Target, a STAS/SEC14 domain-containing protein from Pseudomonadota: MPIFLNAIQNPNSSLPVFLLDFSGEISQDAFDDWLIAMSDLLASEQSFALIYHSRTGLILPDNYRQIEAVWYKTHKESFFKYCKGLVRIVDDETQRQALDSPAFHKAWRVPYAVVLSLTEAKAWINTKIGAV

Starting design, a 94-residue minibinder: GFDLDAGIAEARRKSRASGPDAVELRLPAELSADELDEVLSAADAPELIVNLFWRLRPGGRYPISVYSAWEVVRRHLDRMPVDLNIYPGADPDS

Predicted starting complex, target first:
């Protein structure tokens, strides 16, 4: 499956951490279903952290920016309230630097990092979310 | 809707057959949080992998949410390791 959500289990923490794993060519239907899943998560009105892994070779639908922008406008206040941190995993340092820009930090308005591995993502969440 | 008795029976059968191996359950998104809890309660394995196929229908909602699935799984972690995966879309093998 090119998109799935893994619930990262930590029995010592009450904060759920969800890994969003994207690979390959994403159909319009799969992208729409993913956004509905994110809306459902926000509708629970409970805090969480996200790890977003965009793998090498990922191809998003042609209109994904427009759809994502509509979703963001609809959900941004809820996202800012409940998402306690967003970490992106990318495959190389060039991608990491491109996504670690001031523009991306400003756009999400939550604690935000870009890292190269799941281990680093988990460490960042434990350091930043645990400090809050 | 979800056939709870069949889900419980499969969890038990796979648990008895697994030996040292992980047990994988492929569950439709039509089950409720309470039904997921009952299926998990029937499993006993060195590790349980739960693959939940969460396909939304036009105008509909599934009985289980992402957050409630996480809560249910969390209640079983002291008894056995559980890995929860949620797939937006139908089971590719169905």
């Amino acid at each position: 499956m090119p998109i799935f959500l893994n619930a990262i289990q930590n029995p010592n923490s009450s904060l759920p951490v969800f890994l969003l794993d994207f690979s390959g060519e994403i159909s319009q239907d799969a992208f729409d279903d993913w956004l509905i899943a994110m809306s459902d998560l926000l509708a629970s009105e409970q805090s969480f952290a996200l790890i977003y892994h965009s793998r090498t070779g990922l191809i998003l639908p042609d209109n994904y920016r427009q759809i994502e922008a509509v979703w963001y406008k609809t959900h941004k206040e809820s996202f800012f309230k409940y998402c306690k941190g967003l970490v992106r995993i990318v495959d190389d340092e060039t991608q990491r630097q491109a996504l670690d820009s001031p523009a991306f930090h400003k756009a999400w308005r939550v604690p935000y990092a870009v890292v190269l591995s799941l281990t680093e993502a988990k460490a960042w969440i434990n350091t930043k979310i645990g400090a809050v | 809707g979800f056939d709870l008795d069949a889900g419980i029976a499969e969890a038990r059968r796979k648990s008895r057959a697994s030996g040292p191996d992980a047990v994988e359950l492929r569950l439709p998104a039509e089950l409720s949080a309470d039904e997921l809890d009952e299926v998990l309660s029937a499993a006993d394995a060195p590790e349980l992998i739960v693959n939940l196929f969460w396909r939304l229908r036009p105008g509909g909602r599934y009985p289980i949410s992402v957050y409630s699935a996480w809560e249910v799984v969390r209640r079983h972690l002291d008894r056995m390791p559980v890995d929860l995966n949620i797939y937006p879309g139908a089971d590719p093998d169905s």

The site combines a target strand running from I3 to A7, a helix carrying D33, W34, I36, A37, D40, L41 and S44, and a patch around Q9, S14, P16 and F18. The binder's third strand pairs with the target strand, its third helix lies across the patch, and its W54 and L56 rest against the target helix.

All structures and changes in binding described here come from computation, not experiment. Each variant is built on and compared with the working design, the best one so far.

## Variant 1

R55->F, V73->I and Y87->F together send computed binding sharply down. In the working design, binder R55 and V73 only graze the target, while Y87, on the third strand, lies against target M1 and F4. The mutations remove a charge, enlarge a helix residue and take away the tyrosine hydroxyl. No reliable complex is predicted, so their effects cannot be separated.

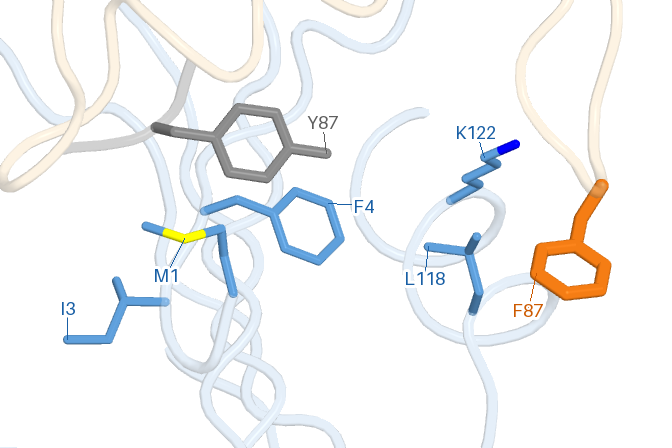
Y87->F near target M1, I3 and F4, overlaid on the earlier pose, with the old side chain gray, the new one orange and target residues blue. The close-ups each come from a single predicted structure, whose polar contacts are dashed; some don't hold up in repeat predictions, and the text doesn't count them.

## Variant 2

With P88->F alone, computed binding falls steeply. Binder P88, at the end of the third strand, sits against target D33 and W34. The variant cannot be placed with confidence. In this setting, the bulkier ring or the loss of proline's backbone restraint may disturb the fit.

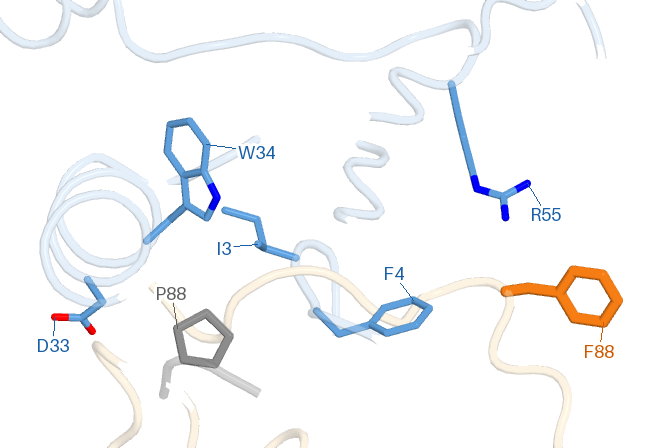
P88->F overlaid on the earlier pose, beside target I3, D33 and W34.

## Variant 3

Combining Y67->G, R74->S and I86->A takes computed binding far down. Binder Y67 covers target P16, S44 and Q46, R74 hydrogen-bonds to the backbone of target N10, P11 and S13, and I86 lies against target L5. All the replacements are much smaller, which probably strips away packing and polar contacts at once. No dependable binding mode remains.

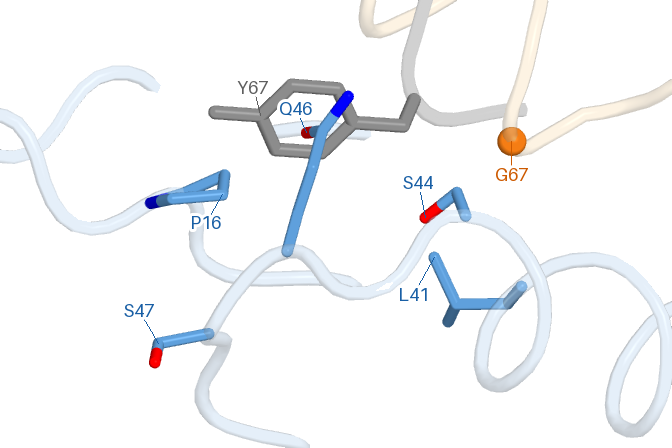
Y67->G with target P16, L41, S44 and Q46.

## Variant 4

R61->H, W70->I and Y87->G lower computed binding greatly. Binder R61 has no lasting target contact, but W70 spreads over target S14, P16 and F18, and Y87 meets target M1 and F4. Losing both aromatic surfaces is a plausible cause, although the variant's position is too uncertain to confirm it.

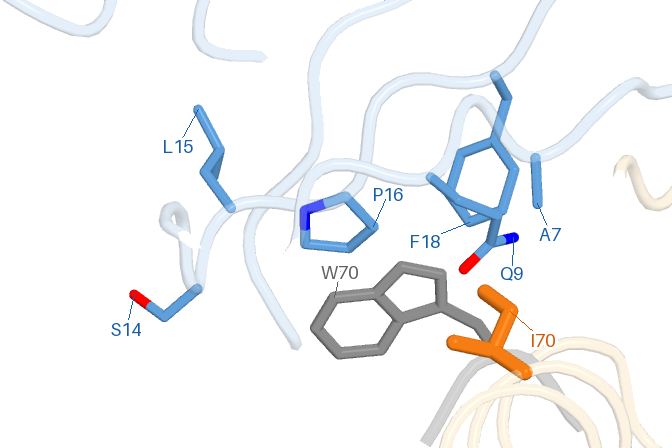
W70->I facing target S14, P16 and F18.

## Variant 5

The single mutation L84->N brings a large drop in computed binding. Binder L84 bonds through its backbone to target N6 and A7, and also rests against A7. Asparagine could make the same backbone bonds, but it is polar and less suited to a strand, which may explain why no convincing complex emerges.

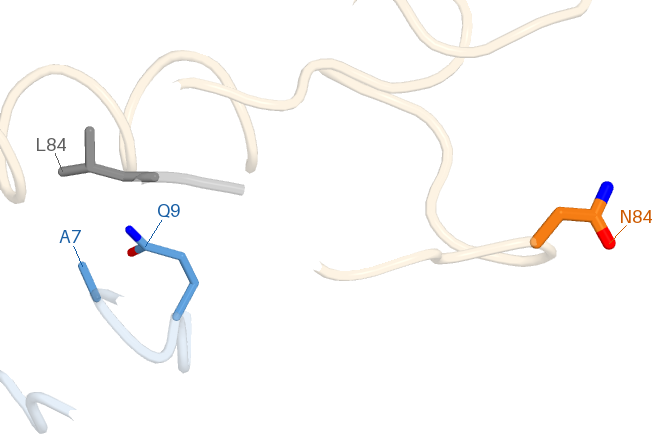
L84->N near target A7 and Q9, superimposed on the earlier pose.

## Variant 6

With W54->N, I86->F and Y87->I, computed binding goes a long way down. Binder W54, on the second strand, leans on target A37 and D40, while I86 and Y87 lie along the target strand. The mutations shrink the helix contact and reshape the strand packing. Any could be responsible, since the new contacts cannot be reliably modelled.

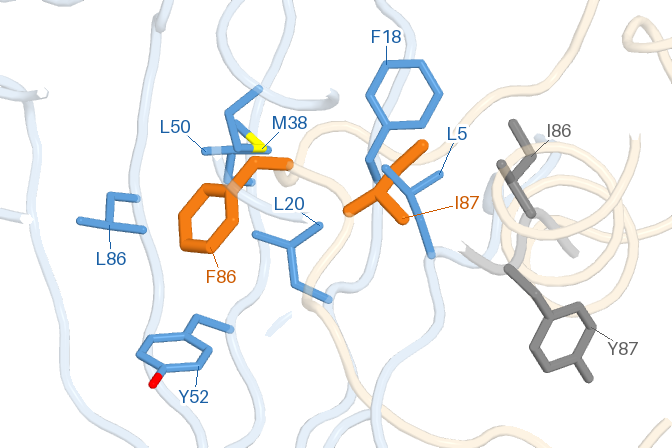
I86->F and Y87->I overlaid on the earlier pose, with target L5, F18 and L20.

## Variant 7

V66->M on its own cuts computed binding heavily. Binder V66, in the third helix, nestles among target L5, F18 and L41, and its backbone bonds to target D40. Methionine is also hydrophobic, yet gives no trustworthy placement, suggesting that this space suits a compact side chain.

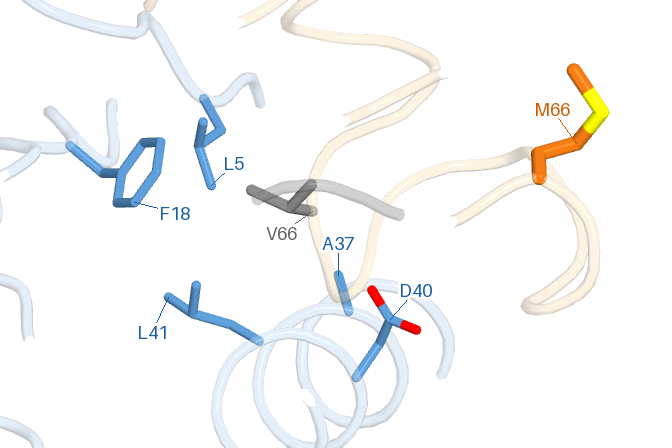
V66->M among target L5, F18 and L41, shown on the earlier pose.

## Variant 8

Y62->R sends computed binding sharply up. The tyrosine, in a binder loop, has no steady partner on the target, whereas arginine forms a salt bridge with target D40. Binder W54 also gains packing against target D33 and I36, while V66 loses its backbone bond to D40. Pairing with the acidic helix is the likely source of the gain. This variant becomes the working design.

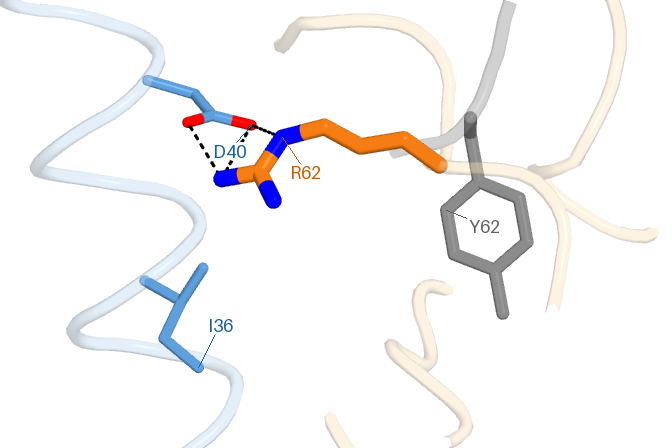
Y62->R beside target I36 and D40.

## Variant 9

L56->F, R74->P and Y87->Q move computed binding down. Binder F56 stays against target I36 and adds a backbone bond to target D33, which also gains a salt bridge from binder R55. However, P74 cannot make arginine's bonds to the target loop, W70 leaves target S14, and Q87 keeps target F4 but loses M1. These losses, perhaps with helix strain from proline, seem to outweigh the gains.

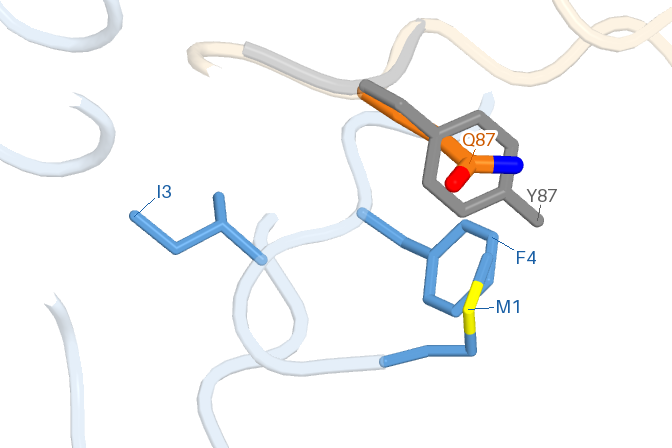
Y87->Q with target M1, I3 and F4.

## Variant 10

When Y87->W, P88->F and G89->K are combined, computed binding drops steeply. In the working design, binder Y87 and P88 contact the target's first residues, P88 also meets target D33 and W34, and the G89 backbone bonds to D33. Enlarging all three neighbours may crowd this corner, though no reliable structure is available to show it.

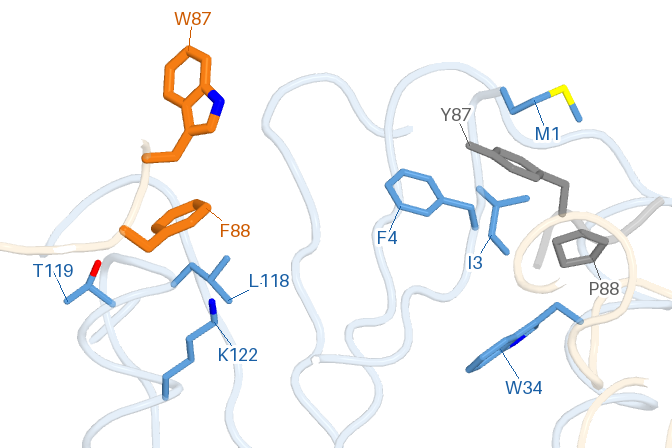
Y87->W and P88->F overlaid on the earlier pose, near target I3, F4 and W34.

## Variant 11

After R74->L, computed binding goes down. Leucine suits a helix but cannot replace arginine's hydrogen bonds to the backbone of target N10, P11 and S13, and it finds no lasting contact. Binder W70 also loses target S14, while Y67 picks up target L41. A looser hold on the target loop probably accounts for the decline.

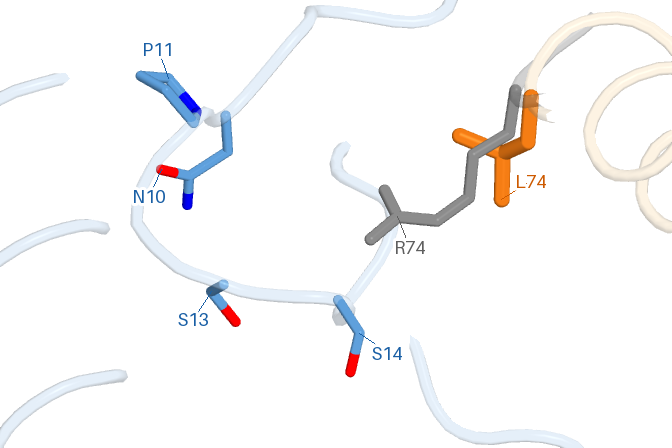
R74->L opposite target N10, P11, S13 and S14.

## Variant 12

R62->K, R74->D and L84->F reduce computed binding. Binder K62 preserves the salt bridge to target D40, and F84 retains leucine's contacts with target N6 and A7. D74 loses the bonds to the target loop, and again binder W70 leaves target S14 as Y67 gains target L41. The resemblance to R74->L points to position 74, without proving the other mutations harmless.

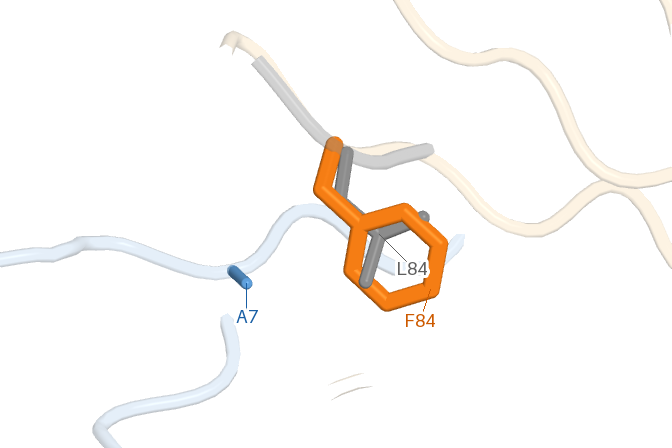
L84->F next to target A7.

## Variant 13

W54->Y, V66->R and Y87->M push computed binding far down. Binder W54 lies on target D33, I36 and A37, and Y87 on target M1 and F4. Arginine at 66 brings a long, charged side chain to the hydrophobic target cluster of L5, F18 and L41. That is a likely problem given V66->M, but the variant has no credible bound arrangement to inspect.

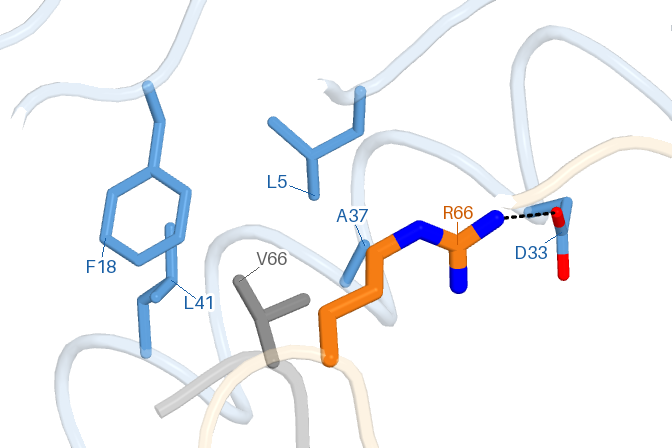
V66->R with target L5, F18, A37 and L41.

## Variant 14

R74->Q alone produces a steep fall in computed binding. Glutamine can donate hydrogen bonds, but it is shorter than arginine and uncharged, so it may fail to hold the backbone of target N10, P11 and S13. The complex is uncertain, and the contacts do not explain why glutamine fares worse than leucine.

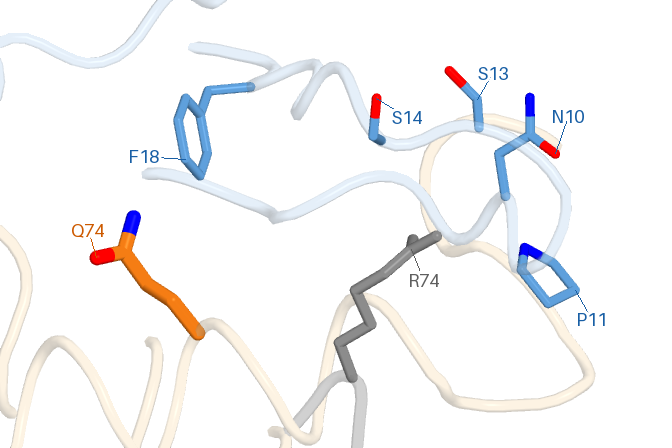
R74->Q superimposed on the earlier pose, near target N10, P11 and S13.

## Variant 15

With G89->K, computed binding goes down markedly. Glycine, in the binder loop after the third strand, makes a backbone bond to target D33. Lysine loses it and only brushes target D29 and D33, despite their opposite charge. Binder W54 also loses target I36, and R74 its bond to target P11. The loop may need glycine's small size or flexibility.

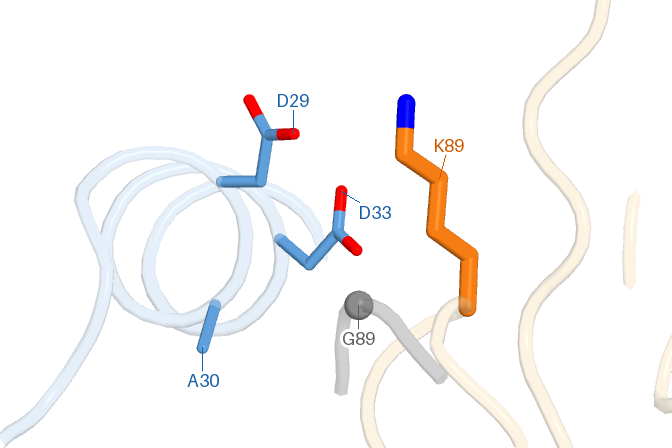
G89->K beside target D29, A30 and D33.

## Variant 16

W70->Y, L77->Y and P88->F together raise computed binding. Binder F88 extends the strand pairing through a backbone bond to target I3, and settles among target I3, L5, W34 and A37. Y70 keeps target P16 and F18 but not S14, and Y77 rests on target Q9 as leucine does. Binder Y67, N85 and Y87 gain packing on target L41, F4 and P2 respectively, while V66 loses L41 and R74 its bonds to target N10 and P11.

F88 looks important, yet the same mutation is unfavorable in variants 2 and 10, so any benefit appears to depend on the surrounding sequence. All three mutations join R62 in the working design.

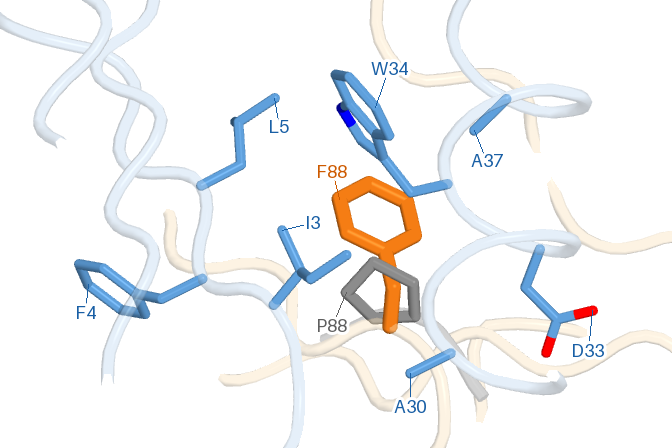
P88->F among target I3, L5, W34 and A37.

## Variant 17

D83->S leaves computed binding about level. Binder D83, on the third strand, hydrogen-bonds to target N6, whereas serine only skims target Q9. Binder F88 adds contact with target D33. The lost bond seems dispensable, perhaps because binder L84 and N85 also hold N6. The working design keeps D83.

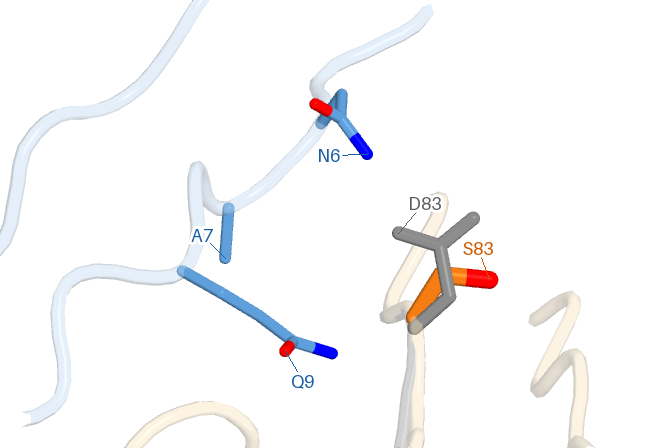
D83->S with target N6, A7 and Q9.

## Variant 18

R55->Y, Y87->I and A90->M drive computed binding sharply down. Binder R55 makes only glancing contact with target D33, while Y87 covers target P2 and F4 and A90 sits against P2. Removing the ring or crowding P2 could upset this end of the interface, but the variant cannot be positioned reliably enough to tell.

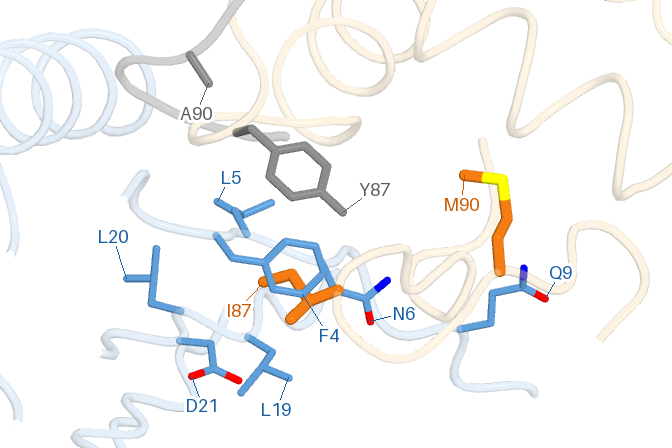
Y87->I and A90->M overlaid on the earlier pose, with target F4, L5 and N6.

## Variant 19

With W54->P, Y67->F and F88->L, computed binding falls a long way. Binder W54 lies against target D33 and A37, whereas proline hardly reaches D33 and may distort the second strand. L88 keeps the backbone bond to target I3 and touches D33 and W34, but loses target L5 and A37. F67 retains tyrosine's contacts and adds target P16. Binder G89 regains its bond to D33, and Y87 loses target P2. Thinner packing at 54 and 88 is the likeliest explanation.

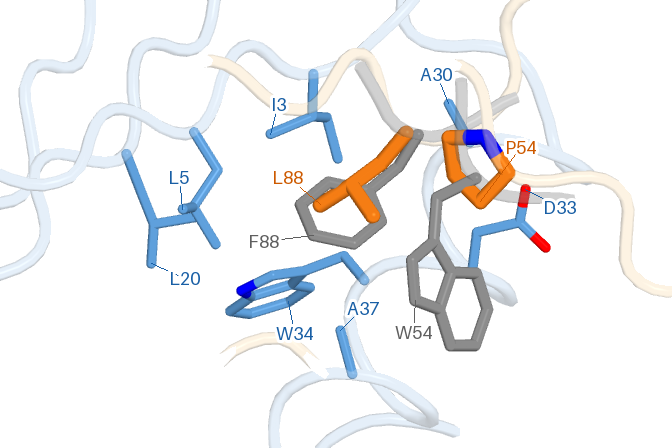
F88->L and W54->P with target I3, L5, D33, W34 and A37.

## What the predictions favor

The best design is variant 16, which carries Y62->R, W70->Y, L77->Y and P88->F and has computed binding far above the start.

Its sequence: GFDLDAGIAEARRKSRASGPDAVELRLPAELSADELDEVLSAADAPELIVNLFWRLRPGGRRPISVYSAYEVVRRHYDRMPVDLNIYFGADPDS

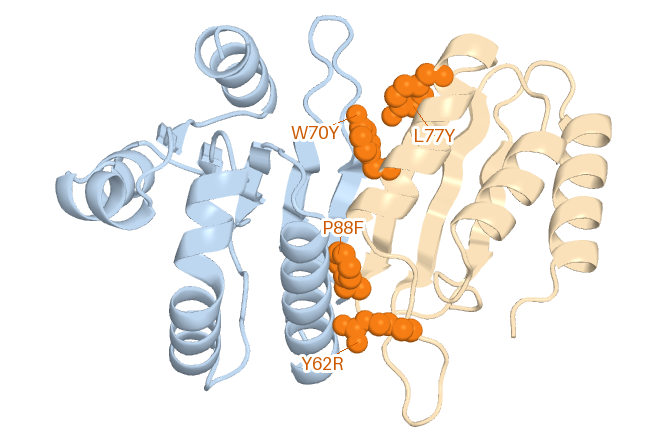
The whole final complex, with the target pale blue, the binder pale orange and side chains that differ from the start as orange spheres.

The predictions favor a binder strand paired with target I3 to A7, with hydrophobic side chains at binder positions 84 and 86 and tyrosine at 87, although 86 and 87 are never changed alone. Phenylalanine at 88 reaches between the target strand and helix, but is favorable only in the design that also has R62, Y70 and Y77. Position 83 tolerates serine.

Against the target helix, the clearest preference is a positive charge at binder position 62 to meet target D40, with binder W54 supplying broad packing nearby. The binder's third helix does best with compact valine at 66 and aromatic rings at 67 and 70. Arginine is preferred at 74 wherever it is tested, though its bonds to the target loop are no longer a steady part of the final interface.

The predictions disfavor long side chains at binder position 66, asparagine at 84, lysine in place of G89, and combinations that trade the interface's aromatic rings for small residues.